# Designing a minibinder for an MmcQ/YjbR family DNA-binding protein

Target, an MmcQ/YjbR family DNA-binding protein: MATYDDVARLALALPGTHESVSRGWRVWSVGERMFVWERPFTKADLRRFGDDPVPSGPILAAAVDDLVEKDVVLAAEPASHFTIPHLDGYAAVLVRLDAVDAATLARTVEDAWFARAPRRLAEAQRLLSEDPEET

Starting binder: MDDDDDDRRRRRNRRRLKLLLLLLVRALRNREGSPSIRSIEERVSDLFAALAGDPEYRRTGSKYQRWYERLVARAAARQ

Predicted starting complex, target first:
Amino acid sequence: MATYDDVARLALALPGTHESVSRGWRVWSVGERMFVWERPFTKADLRRFGDDPVPSGPILAAAVDDLVEKDVVLAAEPASHFTIPHLDGYAAVLVRLDAVDAATLARTVEDAWFARAPRRLAEAQRLLSEDPEET
Amino acid sequence: MDDDDDDRRRRRNRRRLKLLLLLLVRALRNREGSPSIRSIEERVSDLFAALAGDPEYRRTGSKYQRWYERLVARAAARQ
């Protein structure tokens, strides 16, 4: 099971990342753009579930590059990644930290950082983070 | 220097990968026309092959390859 402290550790390892608090929730930003943040359900979100089961445990929001990538990642990672009506049209997904494995969480945090980081910083990080196993 | 042309080609290739992956997602949700899924997989494979010699592919396409592999695994599991 992953925690918000795991998210903090993964996010703060990425260049240019800082942590802040917005409306009582922890936010991780690169420069002025947030890329992952604590996202518990609001009262409005809970009302929209009606009688449907509400996902339990800590919920993380993670940026994606655009709405096409949102659809793709939701289809590729359905066990841990989801969305809600409040996020329709917004380029982010929700992640159940109780359901995501450590490798997938690390990739989700890194992909979100790339979605929001300035281009030059993103290019430098890609060179450092790519697997050199291919010869 | 042809840096602008190379950047345009890379952005076009990333956009094509994203759109092909979206088509795969839609085909998997609907399950209409098995040839459509196979055709999409062939086109994705051709695009990855065309990008294999591009030094930027490892930096820009790696998440798309991970998502593609997950989608293919999900399609195989849906028997």

All structures and outcomes here are computed rather than measured, with each effect judged at the predicted interface.

## R59→H

What does R59→H do in the binder's third helix? Predicted binding is about the same, so the starting design remains the running best. Arginine rests against target R126, whereas the shorter histidine meets target E110 and F114. The two sets of contacts appear to be of similar value.

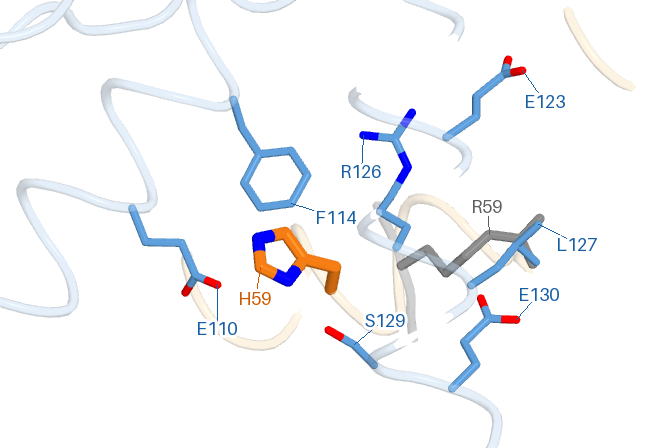
R59→H with target E110, F114 and R126, showing the old side chain in gray, the new one in orange and target residues in blue. Throughout, dashed lines are the polar contacts of just the one model drawn; the text goes by what most predictions agree on, which may be fewer bonds.

## Y57→T

How does Y57→T, in the loop before the third helix, fare? The mutant is predicted to bind far better and becomes the running best. Neither tyrosine nor threonine has a steady contact with the target, but binder R59 gains a salt bridge to target D111. The smaller residue may let the loop and adjoining helix settle differently, which would make the benefit indirect.

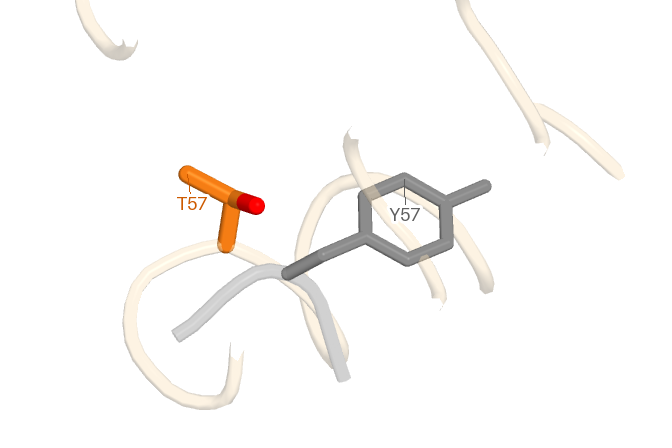
Y57→T, with no target residue near enough to draw.

## D7→R/R59→H/R74→I

What happens when D7→R/R59→H/R74→I is added? The predicted effect is positive, and all three replacements join T57 in the running best.

Binder position 7 engages the target neither before nor after. H59 trades arginine's salt bridge with target D111 for a hydrogen bond, keeps the contact with target F114, and adds packing against target R126 and a backbone hydrogen bond to target E130. I74 gives up a hydrogen bond to the backbone of target A75 and lies against target A76 as well as P78, a nonpolar patch that suits isoleucine. No single replacement can take the credit, and R59→H alone is neutral in the starting design.

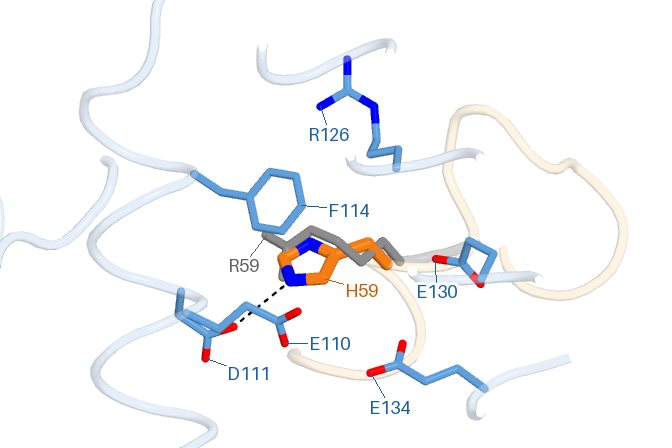
R59→H among target D111, F114, R126 and E130.

## E56→L

Does E56→L in the binder's loop make a difference? It is predicted to be tolerated, with no gain, and is not carried forward. Glutamate only grazes target R126, while leucine makes a hydrophobic contact with target L127. Meanwhile, binder K63 loses its salt bridge to target D65, which may offset the new packing.

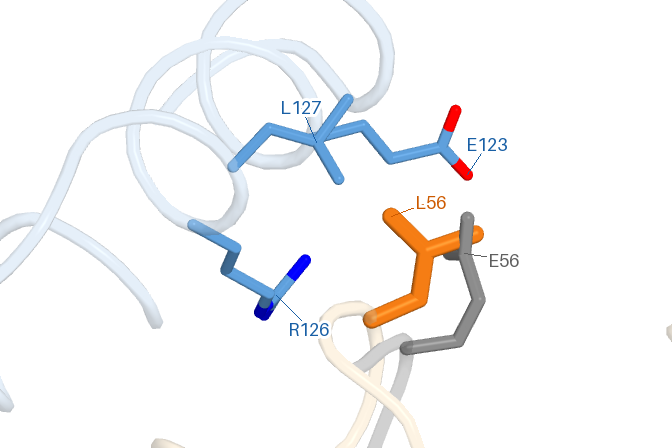
E56→L beside target E123, R126 and L127.

## V25→R

What follows from V25→R in the binder's first helix? This mutant is predicted to bind far worse than the running best. Valine fits against the nonpolar side chains of target V72 and A75. Arginine instead forms a salt bridge with target D71, and binder L22 comes away from target V68. The new charge pair seems a poor exchange for compact hydrophobic packing.

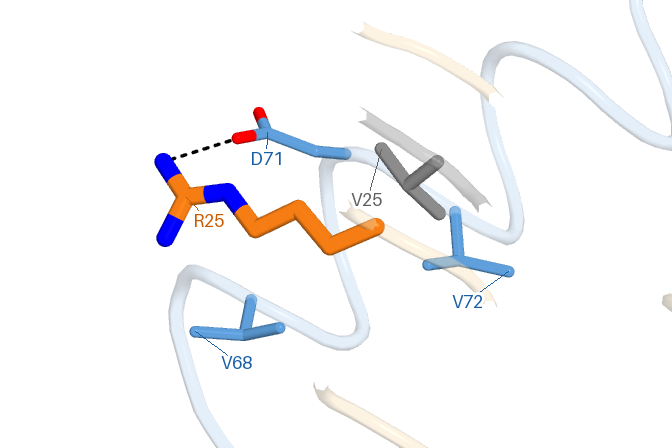
V25→R near target V68, D71 and V72, with the old binder overlaid on the new pose.

## P55→R

How does the binder's loop respond to P55→R? Computed binding is essentially unchanged, and the running best stays. Proline only brushes target L127 and E130, and arginine does the same while also skimming target R126. Despite the nearby glutamate, no steady salt bridge forms, which may be why the added charge matters so little.

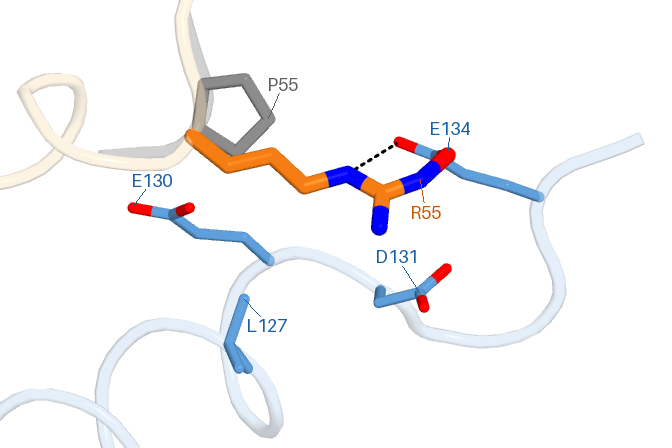
P55→R with target L127, E130, D131 and E134.

## K18→N/S62→H/W67→L

What is the effect of K18→N/S62→H/W67→L? It is computed to be strongly unfavorable relative to the running best. Binder W67 spreads its broad ring over target E69, V72, V73 and A76, whereas leucine reaches only the valines. Neutral N18 still touches target V68 but loses lysine's salt bridge to target D66. Binder position 62 has no lasting contact either way.

Binder R14 picks up salt bridges to target D65 and D66 without rescuing the mutant. Losing the tryptophan's coverage is a plausible cause, though it is not tested alone.

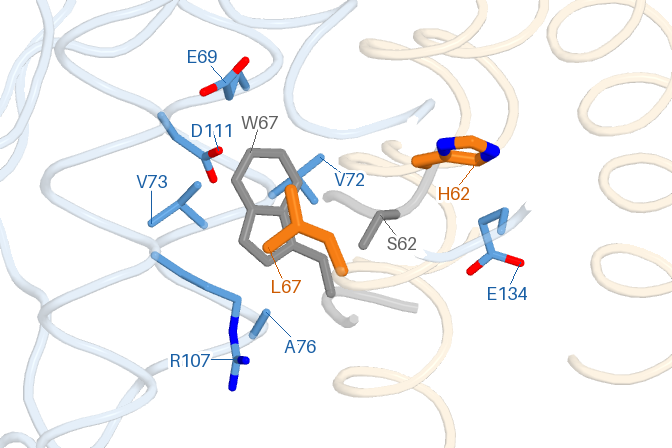
W67→L and S62→H, with target residues including E69, V72, V73 and A76.

## D5→E/R58→G/S62→A

How does D5→E/R58→G/S62→A compare with the running best? By the model, it is less likely to bind. Binder positions 5 and 62 hold no steady target contact before or after. Glycine removes the packing of binder R58 against target E130, although binder H59 gains packing on target D111. Glycine is also a poor helix former, so it may loosen the start of the third helix.

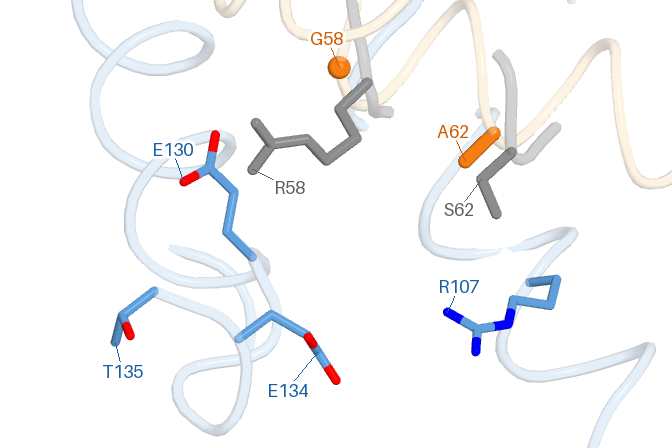
R58→G and S62→A near target R107, E130, E134 and T135.

## L22→V/S62→D/R66→M

Where does L22→V/S62→D/R66→M lead? The predicted effect is negative, so the running best stands. Binder L22 sits against target V68, but the shorter valine scarcely reaches target V68 and V72. Binder D62 only grazes target R107, and M66 keeps arginine's packing on that residue while removing a close pairing of positive charges.

That relief and a new salt bridge from binder R29 to target D71 both look helpful. The thinner packing at binder position 22 may outweigh them.

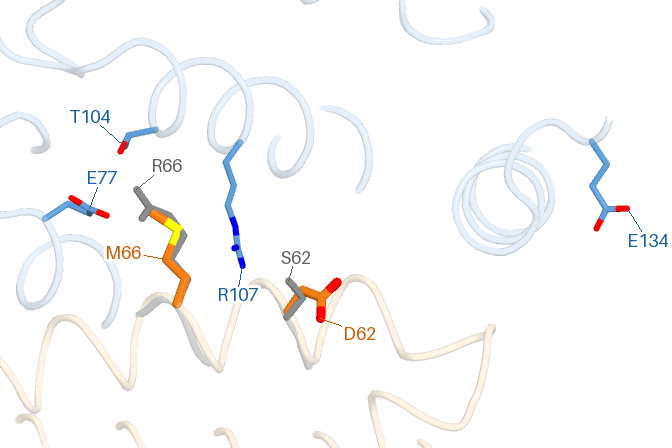
R66→M and S62→D with target E77, T104, R107 and E134.

## R15→M

Does R15→M in the first helix alter the picture? The mutant is predicted to bind about as well as the running best and is not kept. Neither side chain has a steady partner on the target. Binder R58 loses its packing against target E130, suggesting that this contact is not essential in itself.

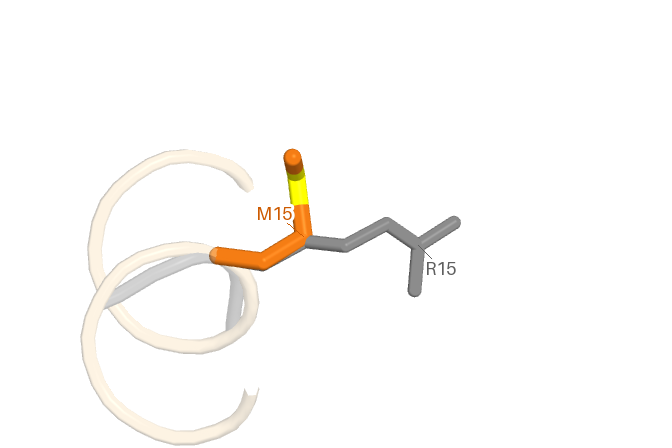
R15→M, with no target residue within drawing distance.

## R11→E

What does the charge reversal R11→E bring? Its computed effect is neutral, leaving the running best in place. In the starting design, binder R11 lies near the like-charged target R119, but in the running best it has no steady contact, and neither does glutamate. Elsewhere, binder H59 gains packing on target D111 while binder R58 loses it on target E130.

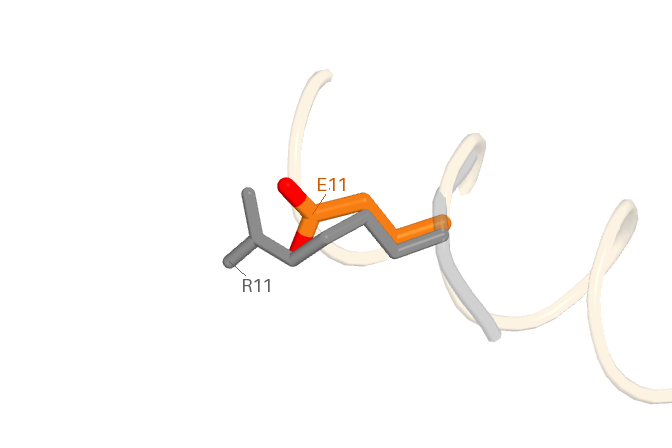
R11→E, with no target residue close enough to appear.

## V25→P/R58→P/R66→L

How does V25→P/R58→P/R66→L turn out? It is predicted to be highly damaging to the running best. Binder P25 loses valine's hold on target V72 and A75, although P58 touches target R126 and E130, and L66 stays against target R107.

Other contacts shift too. Binder L19 takes over from L22 on target V68, binder K18 gains salt bridges to target D65 and E69, and binder K63 parts from target D65 and D111. Proline cannot donate a helical backbone hydrogen bond, so distortion of either helix could underlie the rearrangement.

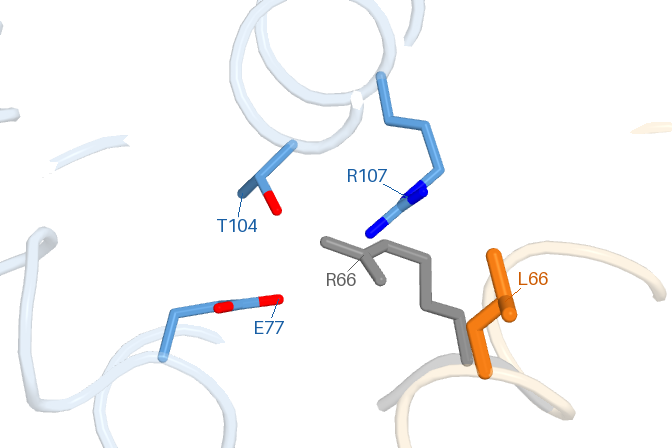
R66→L beside target E77, T104 and R107.

## V25→I/E56→V/R58→M

What comes of V25→I/E56→V/R58→M? The model finds this mutant far less likely to bind than the running best. Binder I25 still meets target V72 and A75, M58 still meets target E130, and V56 loses only a glancing touch on target R126.

Farther away, binder H59 loses its hydrogen bond to target D111, binder K18 leaves target V68 and gains a salt bridge to target E69, and binder R7 approaches the like-charged target R119. These shifts may contribute, since contacts at the replaced positions do not explain so large a drop.

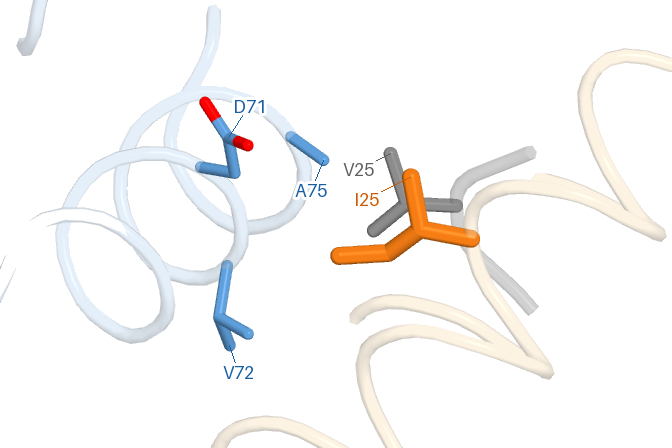
V25→I with target D71, V72 and A75.

## L22→N/V25→L/I74→V

What does L22→N/V25→L/I74→V do to the running best? The predicted effect is strongly negative. Polar N22 loses target V68, L25 retains only a faint touch on target V72, and V74 keeps target P78 but not A76. Binder K18 and L21 also lose their packing on target V68 and V72, respectively. Together, the replacements appear to unseat the first helix from its hydrophobic patch.

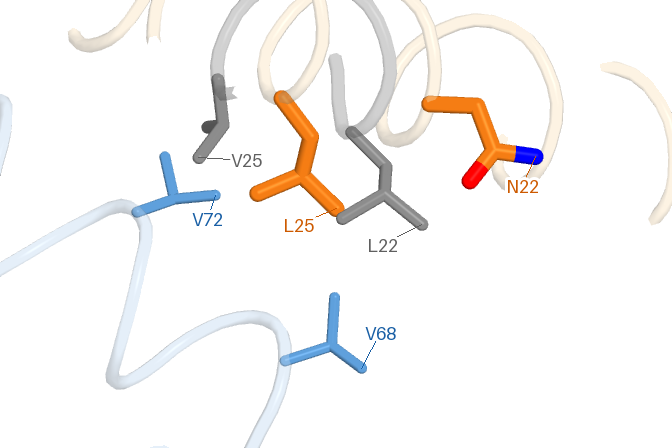
V25→L and L22→N near target V68 and V72, with the old binder superimposed on the new pose.

## L20→I/L28→I/R58→G

How does L20→I/L28→I/R58→G perform? It is predicted to bind far worse than the running best. Binder positions 20 and 28 have no steady target contact with either side chain, and G58 keeps only a trace of arginine's contact with target E130. The contacts do not account for a loss this large. Glycine and the beta-branched isoleucines favor helices less than the residues they replace, so the binder's own structure may suffer.

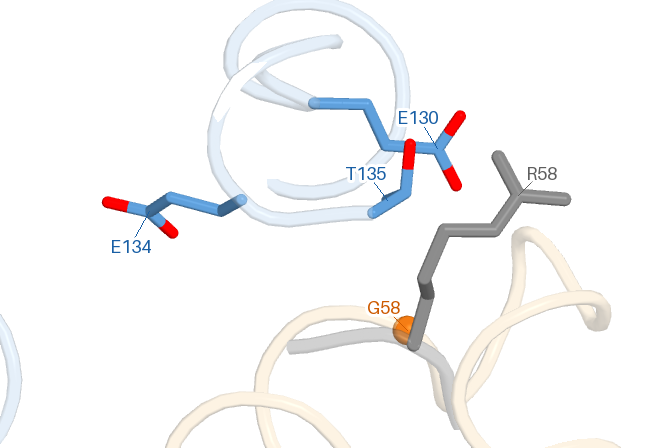
R58→G near target E130, E134 and T135.

## L22→V/S62→R/K63→R

What results from L22→V/S62→R/K63→R? The combination is computed to be unfavorable, and the running best is retained. Binder V22 again makes only marginal contact with target V68 and V72, while R62 skims target S129 and E130.

Binder K63 forms salt bridges with target D65 and E69. Arginine pairs with target E69 and D111 instead, and binder H59 loses its hydrogen bond to that same D111. Competition for this aspartate, reduced packing at binder position 22, or both could be responsible.

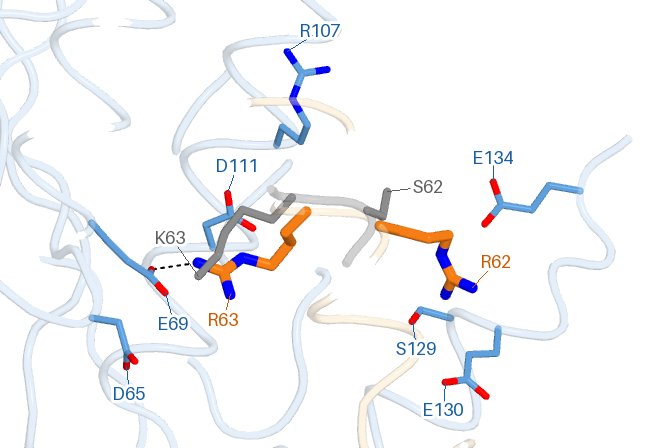
K63→R and S62→R with target D65, E69, D111, S129 and E130.

## L21→M/R58→V/L71→A

What happens with L21→M/R58→V/L71→A? Predicted binding is far worse than for the running best. All three binder positions lose their partners: 21 leaves target V72, 58 leaves target E130, and 71 leaves target A75 and A76. Binder L22, V25 and H59 also lose their respective packing on target V68, packing on target V72 and hydrogen bond to target D111.

New salt bridges from binder K18 to target D65 and E69, and packing of binder L19 on target V68, do not compensate. Erosion of the shared hydrophobic surface is a likely reason.

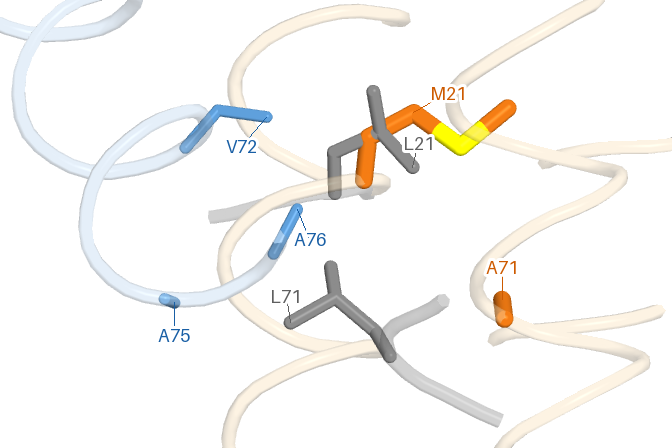
L71→A and L21→M beside target V72, A75 and A76.

## The resulting design

The overall best carries D7→R/Y57→T/R59→H/R74→I. It is predicted to bind far better than the starting design, and its interface is modelled with confidence.

Final binder: MDDDDDRRRRRRNRRRLKLLLLLLVRALRNREGSPSIRSIEERVSDLFAALAGDPETRHTGSKYQRWYERLVAIAAARQ

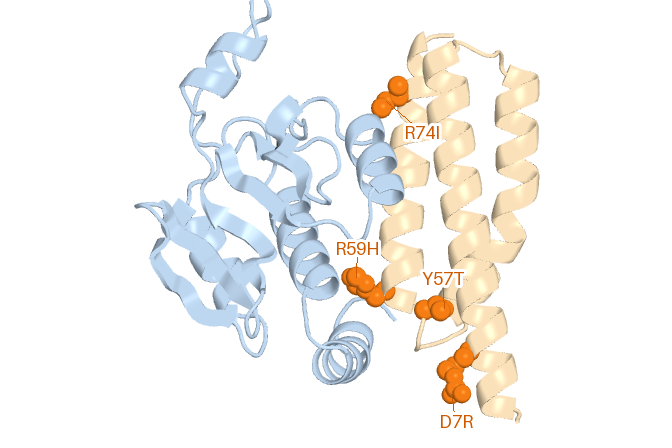
The whole final complex, with the target in pale blue, the binder in pale orange and side chains that differ from the start as orange spheres.

## What this target wants from a binder

The predictions favor close hydrophobic packing over target V68, V72, V73, A75, A76 and P78. The binder supplies L21, L22 and a compact V25 from its first helix, and the broad W67 with L71 and I74 from its third. Every mutant that replaces V25 is predicted to bind far worse, though only arginine is tested alone.

Around this patch, the favored design offers positive charges and hydrogen bond donors to acidic residues. Binder K18 pairs with target D66, K63 with target D65 and E69, and R70 with target E77. Binder Y64 hydrogen bonds to target E69, and H59 to target D111 while resting on target F114 and R126. In the binder's loop, threonine in place of tyrosine at 57 gives the only gain traced to a single replacement, despite having no steady target contact.

The predictions argue against shrinking the hydrophobic side chains, trading their packing for salt bridges, or putting proline or glycine into the helices, although most of this evidence comes from combined replacements. Keeping binder R58 is prudent, since every mutant that replaces it fares worse, even though its target contact appears dispensable. The single replacements at binder positions 11, 15, 55 and 56 are tolerated but bring no predicted gain.